Mutations in a minibinder against an Alteromonadales LEA type 2 family protein

A phenylalanine projecting from a largely hydrophobic helix marked the site studied on the target, an LEA type 2 family protein from Alteromonadales. Its sequence, possibly a single domain, was: MSVWKSLVMVCVLVLSGCTNIQNLRDLDVSLVKIESIPSSGLSPRFNVHLLVSNPNAQDLDIEGLSLQLNVADKKVLSGVSNQLPTLKAYSETPIEVQANVNLFYIFKVLTSLNQQSGEGIKYQLKTTIDPQGFIPLNVTKEGILDEEILQGLSTMAN

The starting binder had 66 residues in two helices joined by a loop: SRMLRILLRALEAFDETLEAMRDAGAPDEDDEDDENRFSPAELEAMLAISEEVRAEIRERLRREES

Modelled complex:
Amino acid sequence: MSVWKSLVMVCVLVLSGCTNIQNLRDLDVSLVKIESIPSSGLSPRFNVHLLVSNPNAQDLDIEGLSLQLNVADKKVLSGVSNQLPTLKAYSETPIEVQANVNLFYIFKVLTSLNQQSGEGIKYQLKTTIDPQGFIPLNVTKEGILDEEILQGLSTMAN
Amino acid sequence: SRMLRILLRALEAFDETLEAMRDAGAPDEDDEDDENRFSPAELEAMLAISEEVRAEIRERLRREES
């Protein structure tokens, strides 16, 4: 409901191709792995490896991507990126996003897993993808923590 | 028991990070947006809880071997 976007639209008309507000089919975002980034400091950083499936006929140039990983309803990491490859039509594209972590929530998850042995721990990956010329897409992927993801989350940058 | 071993190693690695934060002292007050800022008392409490959980995991692993 913002009118101030009209100023941007005037400038973009000269530089952009066709603007298409029509239905993009939702992208599929899969969490592949999480790796710690070597660091000399005490501020741990992680590299989140995603695989993004574009089921649309259009190549998508992405202006920005943000992600948030929730485990046991706690946001354990989040990240943003604006240096992303083109998502080719009808293709899967690997993407890496650097993320900040919430050490307290990681601690809570790690110390609570001792009492859960049956069904596994649920995660929720929320991704916002901003393709040039389209409205932003919000994609949510849910799954169960496997050993590889848990191991990645537990490795600290040291 | 594979999951328990991974969890134990994860807690040990996490403890090393908490110990490093404790030994480094208070962060610069100009960086107030650090979500990972803990007081010395909070760090000691977290380490104590981790020790209790690690001890329980080790005991469960011993039981599974018998």

Structures and effects on binding were all computed, and none was measured. Each round mutated the parent, the best design up to that point, and was compared with it.

In round 1, F14W was predicted to be strongly detrimental to binding. F14, on the binder's first helix, had nestled among target L103, I106, F107, L110 and M156. The variant could not be placed reliably on the target, suggesting that the indole was too large for this hydrophobic patch.

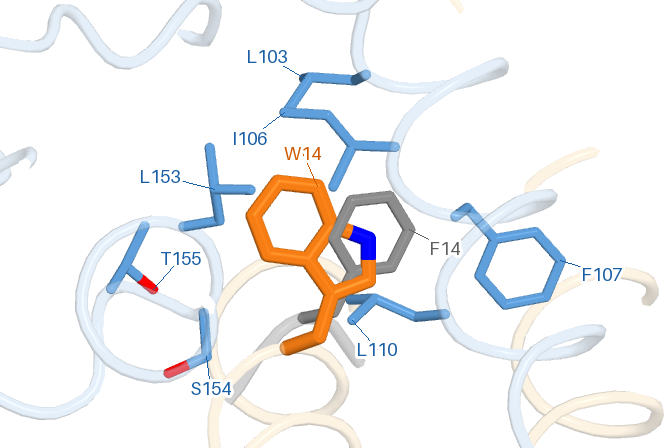
F14W is shown near target L103, I106, F107 and L110, with the old side chain gray, the new one orange and target residues blue. Throughout, dashed lines are the polar contacts of just the one model drawn; only those that persist from model to model count as bonds in the text.

When V53A was introduced in round 2, predicted binding weakened. V53, on the binder's second helix, had rested against target T111 and N114, whereas alanine reached only T111. The branched side chain probably supplied useful surface contact.

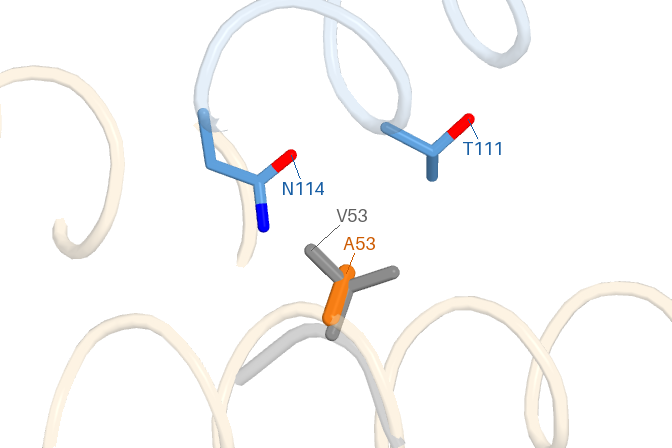
V53A is shown with target T111 and N114.

In round 3, A10G appeared to compromise modelled binding. A10 in the binder's first helix had lain against target S154. Glycine only grazed S154 and L110, although binder I6 gained contact with target Q151. Losing the methyl group may have loosened both the packing and the helix.

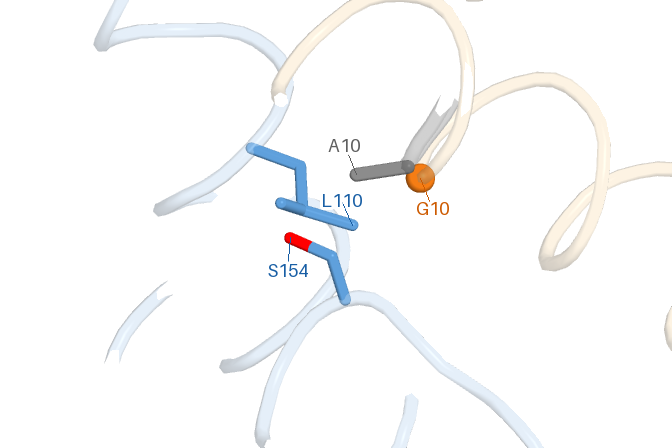
A10G is shown with target L110 and S154.

In round 4, M3Y with F38L was predicted to be highly detrimental. Binder M3 had only brushed target L150, while the tyrosine hydrogen-bonded to the target's L113 backbone and touched I121. In the binder's loop, F38 had covered target L103 and F104, but leucine kept no stable contact. That loss may have outweighed the gains, though neither mutation was tested alone.

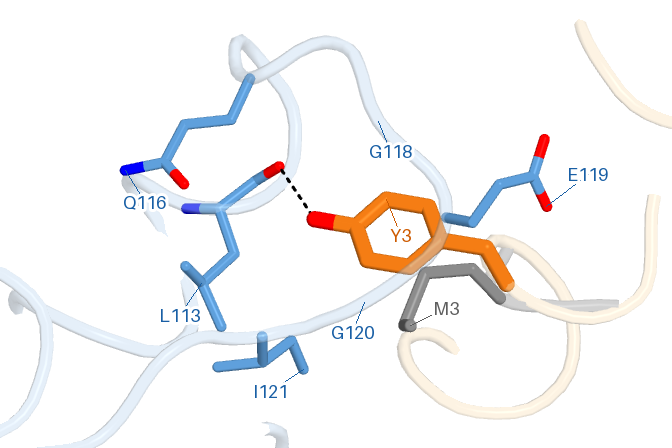
M3Y is shown near target L113, Q116 and I121, with the old binder overlaid on the new pose.

When F14M was introduced in round 5, predicted binding improved, and the variant became the parent. Methionine kept the phenylalanine's target partners, L103, I106, F107, L110 and M156. Elsewhere, binder N36 gained a hydrogen bond to target S43, and binder R60 gained one to target N114. A flexible hydrophobic chain may have fitted this patch more easily than either aromatic side chain.

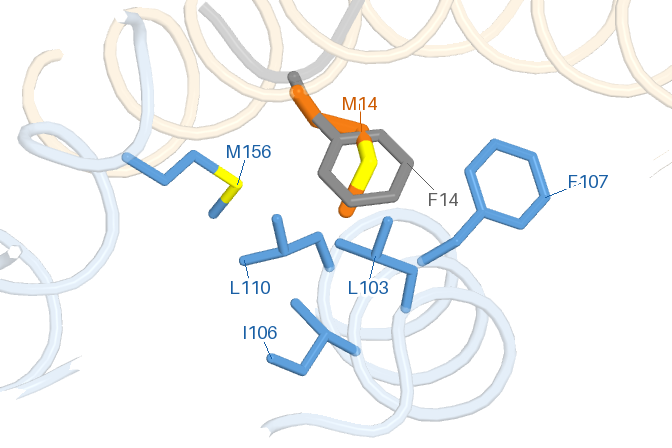
F14M is shown among target L103, I106, F107, L110 and M156.

In round 6, N36K appeared to compromise computed binding severely. The binder's loop asparagine had hydrogen-bonded to target S43 and the backbone of V101 and L103, while also leaning on L103. Lysine made no lasting contact, and binder M14 lost target L110. A short amide can both donate and accept hydrogen bonds, a role that the long, charged lysine presumably could not fill.

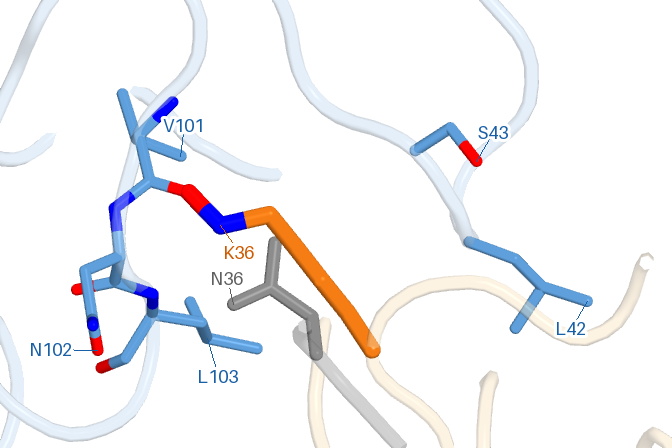
N36K is shown with target S43, V101 and L103.

In round 7, E56Q appeared inconsequential for predicted binding and was not retained. Glutamine in the binder's second helix kept the hydrogen bond to target N114, though not the packing against it, suggesting that the charge was dispensable.

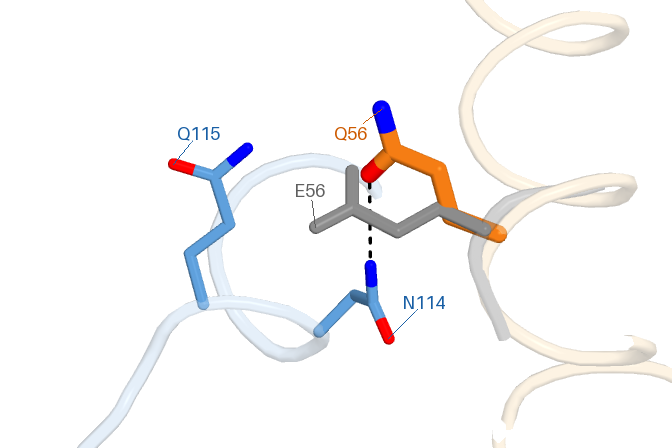
E56Q is shown with target N114 and Q115.

When L11F and L18Y entered the binder's first helix in round 8, predicted binding weakened sharply. L11 had contacted target L110, and L18 had skimmed target F107. The variant had no dependable binding arrangement. The larger rings may have crowded the interface, but their effects could not be separated.

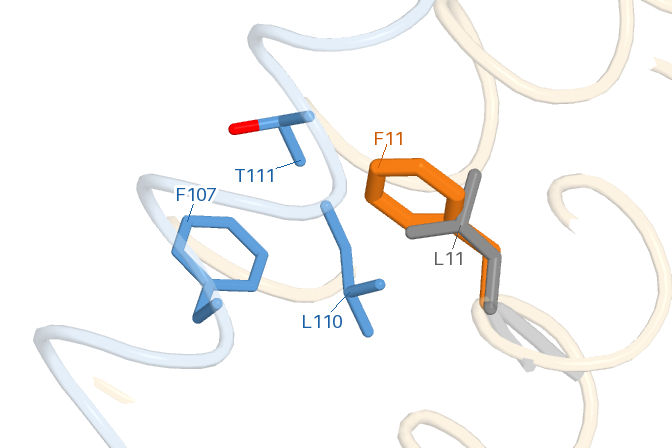
L11F is shown near target F107, L110 and T111, with the variant overlaid on the parent's pose.

In round 9, A20L with M46A appeared to compromise modelled binding greatly. Binder A20 had scarcely reached target L42, while M46 on the binder's second helix had lain across target F104 and F107. The variant's placement was uncertain. Lost cover over those rings, added bulk at position 20, or both could have been responsible.

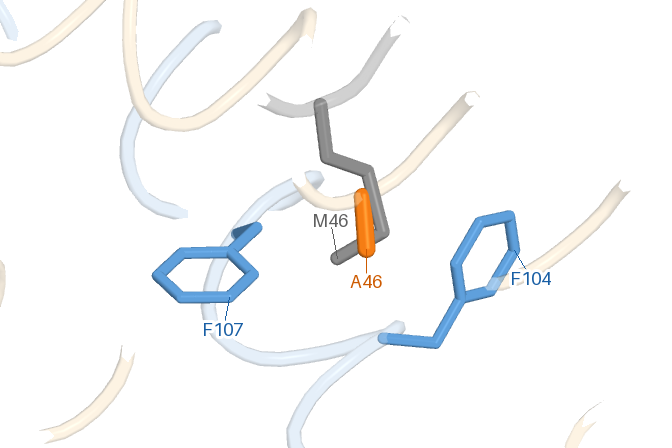
M46A is shown with target F104 and F107.

When I6L was introduced in round 10, predicted binding stayed about the same, and the parent was kept. Both isomers met target E147, L150 and Q151 from the binder's first helix, so the position of the branch seemed to matter little.

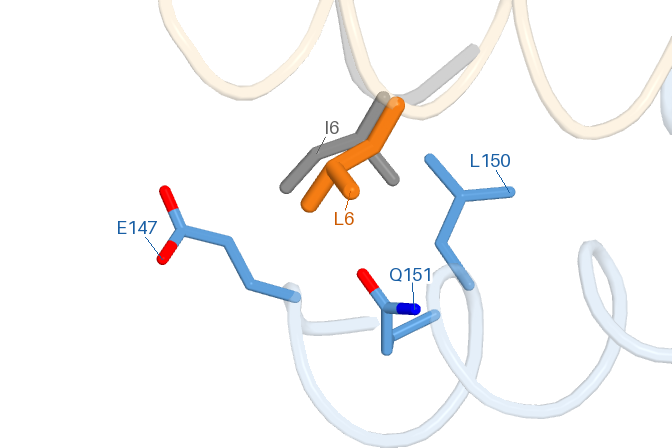
I6L is shown with target E147, L150 and Q151.

In round 11, L7N with I49E appeared to boost computed binding, and both were carried forward. Binder L7 had touched target L110, L113 and N114; asparagine kept L113 and hydrogen-bonded to the L110 backbone. On the binder's second helix, E49 preserved the isoleucine's contact with target F107 and added a salt bridge to K108. Binder S50 also gained target F107, while binder A13 lost target S154. Either new polar interaction could have contributed to the improvement.

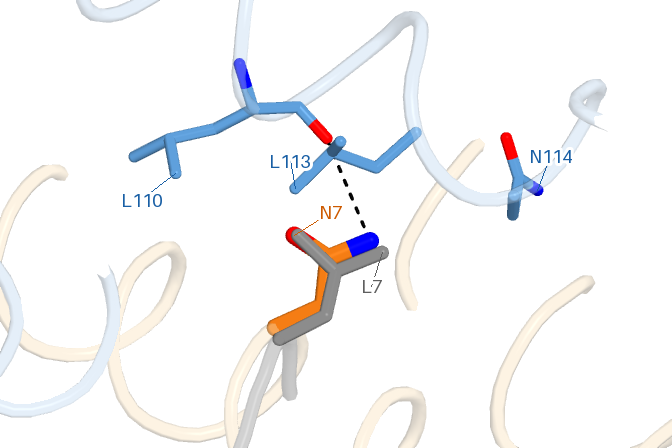
L7N is shown with target L110, L113 and N114.

In round 12, R2Y with L11F was predicted to be very detrimental. Tyrosine stayed against target E147 but lacked the arginine's salt bridge, and phenylalanine reached target F107 as well as L110. Binder V53 gained target N114, but binder I6, N7 and M14 lost target E147, L113 and L110, respectively. The first helix may have been displaced, although neither mutation could be singled out.

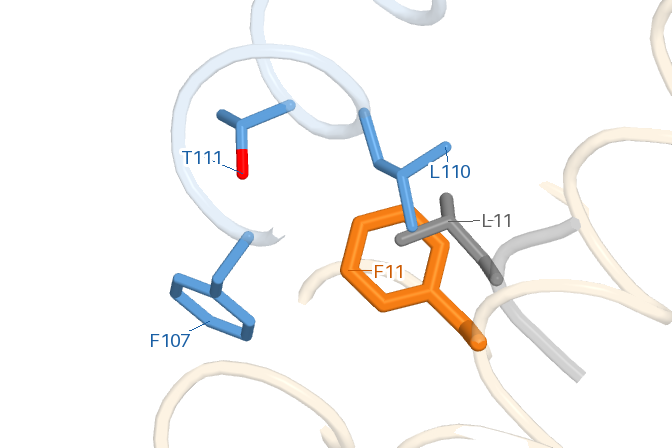
L11F is shown with target F107, L110 and T111.

When R9V and L18V were introduced in round 13, predicted binding fell steeply. Binder R9 had grazed target Q151 and S154, and valine settled against S154. At position 18, a faint contact moved from target F107 to L103. Binder R2 and the M3 backbone gained hydrogen bonds to target Q151 and E147, respectively, and binder A10 traded target S154 for L153. Binder A13 and M14 lost target A157 and M156, hinting at an unfavorable shift of the helix.

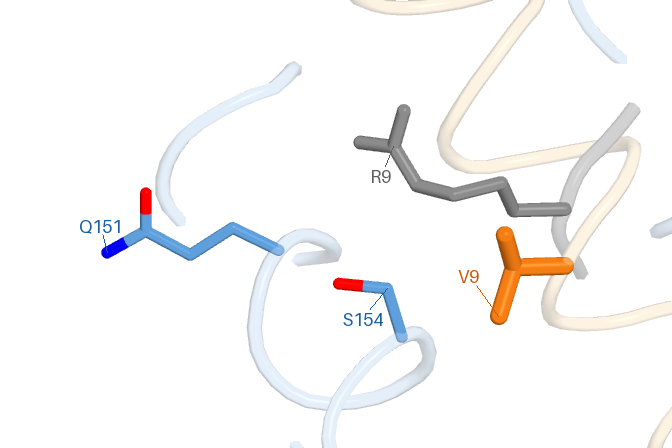
R9V is shown with target Q151 and S154.

In round 14, R37Y appeared neutral in the predictions and was not kept. Neither side chain at this position in the binder's loop engaged the target consistently, which probably explained the result.

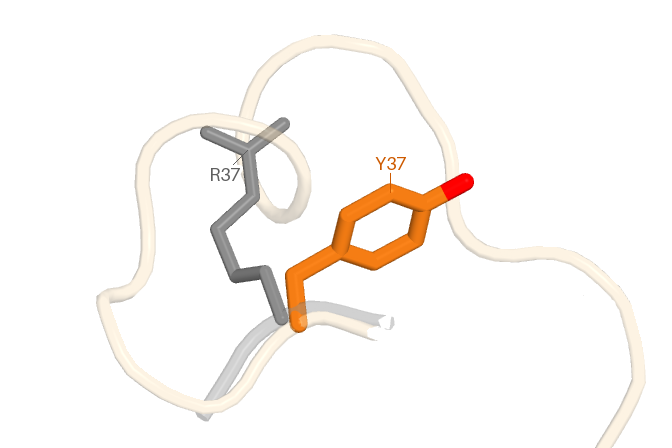
R37Y is shown with no target residue near enough to draw.

In round 15, L11F with E16K was predicted to be strongly detrimental. Phenylalanine added target F107 and T111 to the leucine's contact with L110, while lysine gave up the glutamate's contact with target A157. Binder N7 lost target L113, binder E49 lost its salt bridge to target K108, and binder V53 moved from target T111 to N114. Every variant containing L11F had fared much worse, which suggested crowding, but the mutation was never tested alone.

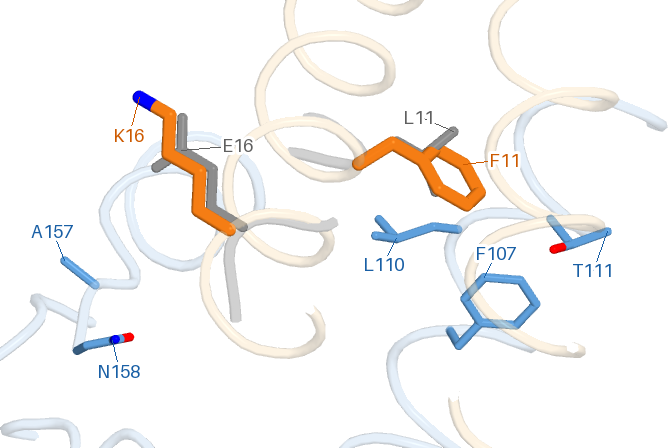
L11F and E16K are shown with target F107, L110, T111, A157 and N158.

When I6L and M21Q were introduced in round 16, predicted binding improved, and both were kept. Leucine retained target E147, L150 and Q151. M21 in the binder's first helix had rested on target L42 and L103, whereas glutamine hydrogen-bonded to the L42 backbone. Binder A13 regained target S154, and binder R37 met target L42. Because I6L had been neutral in an earlier parent, M21Q was the likelier contributor, though it was not isolated.

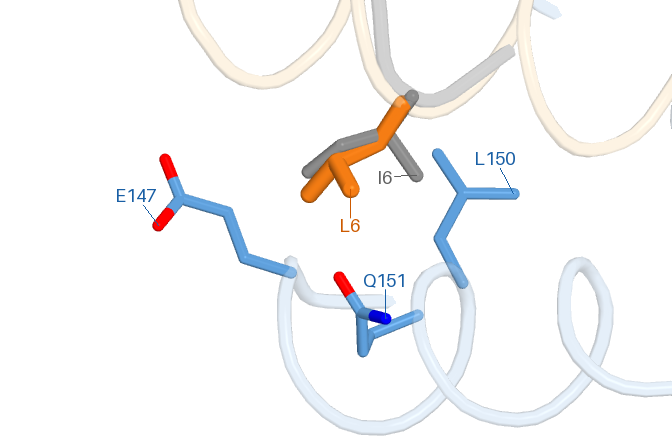
I6L is shown beside target E147, L150 and Q151.

The round 16 design was the best overall, with far better predicted binding than the start. It carried I6L, L7N, F14M, M21Q and I49E: SRMLRLNLRALEAMDETLEAQRDAGAPDEDDEDDENRFSPAELEAMLAESEEVRAEIRERLRREES

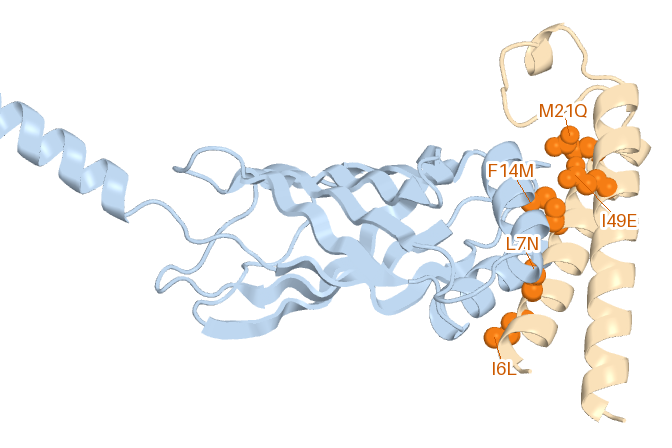
The final complex is shown with the target pale blue, the binder pale orange and side chains that differ from the start as orange spheres.

The predictions favored a closely fitted hydrophobic center over target L103, F104, I106, F107, L110 and M156. On the binder, this meant flexible methionine at position 14, alanine over glycine at 10, and valine over alanine at 53. Binder L11, F38 and M46 also covered this surface and seemed worth keeping, although they were changed only in paired mutations.

Around that center, the predictions favored polar groups with specific partners, most clearly binder N36 against target S43 and the backbone of V101 and L103. Paired mutations supported glutamate at 49 facing target K108, glutamine at 21 facing the target's L42 backbone, and asparagine at 7, whose hydrogen bond was absent from the final model. Binder position 6 accepted leucine or isoleucine, and 56 accepted glutamate or glutamine. The predictions argued against tryptophan at 14, lysine at 36, trimming side chains that already met the target and, less certainly, phenylalanine at 11 or replacing L18.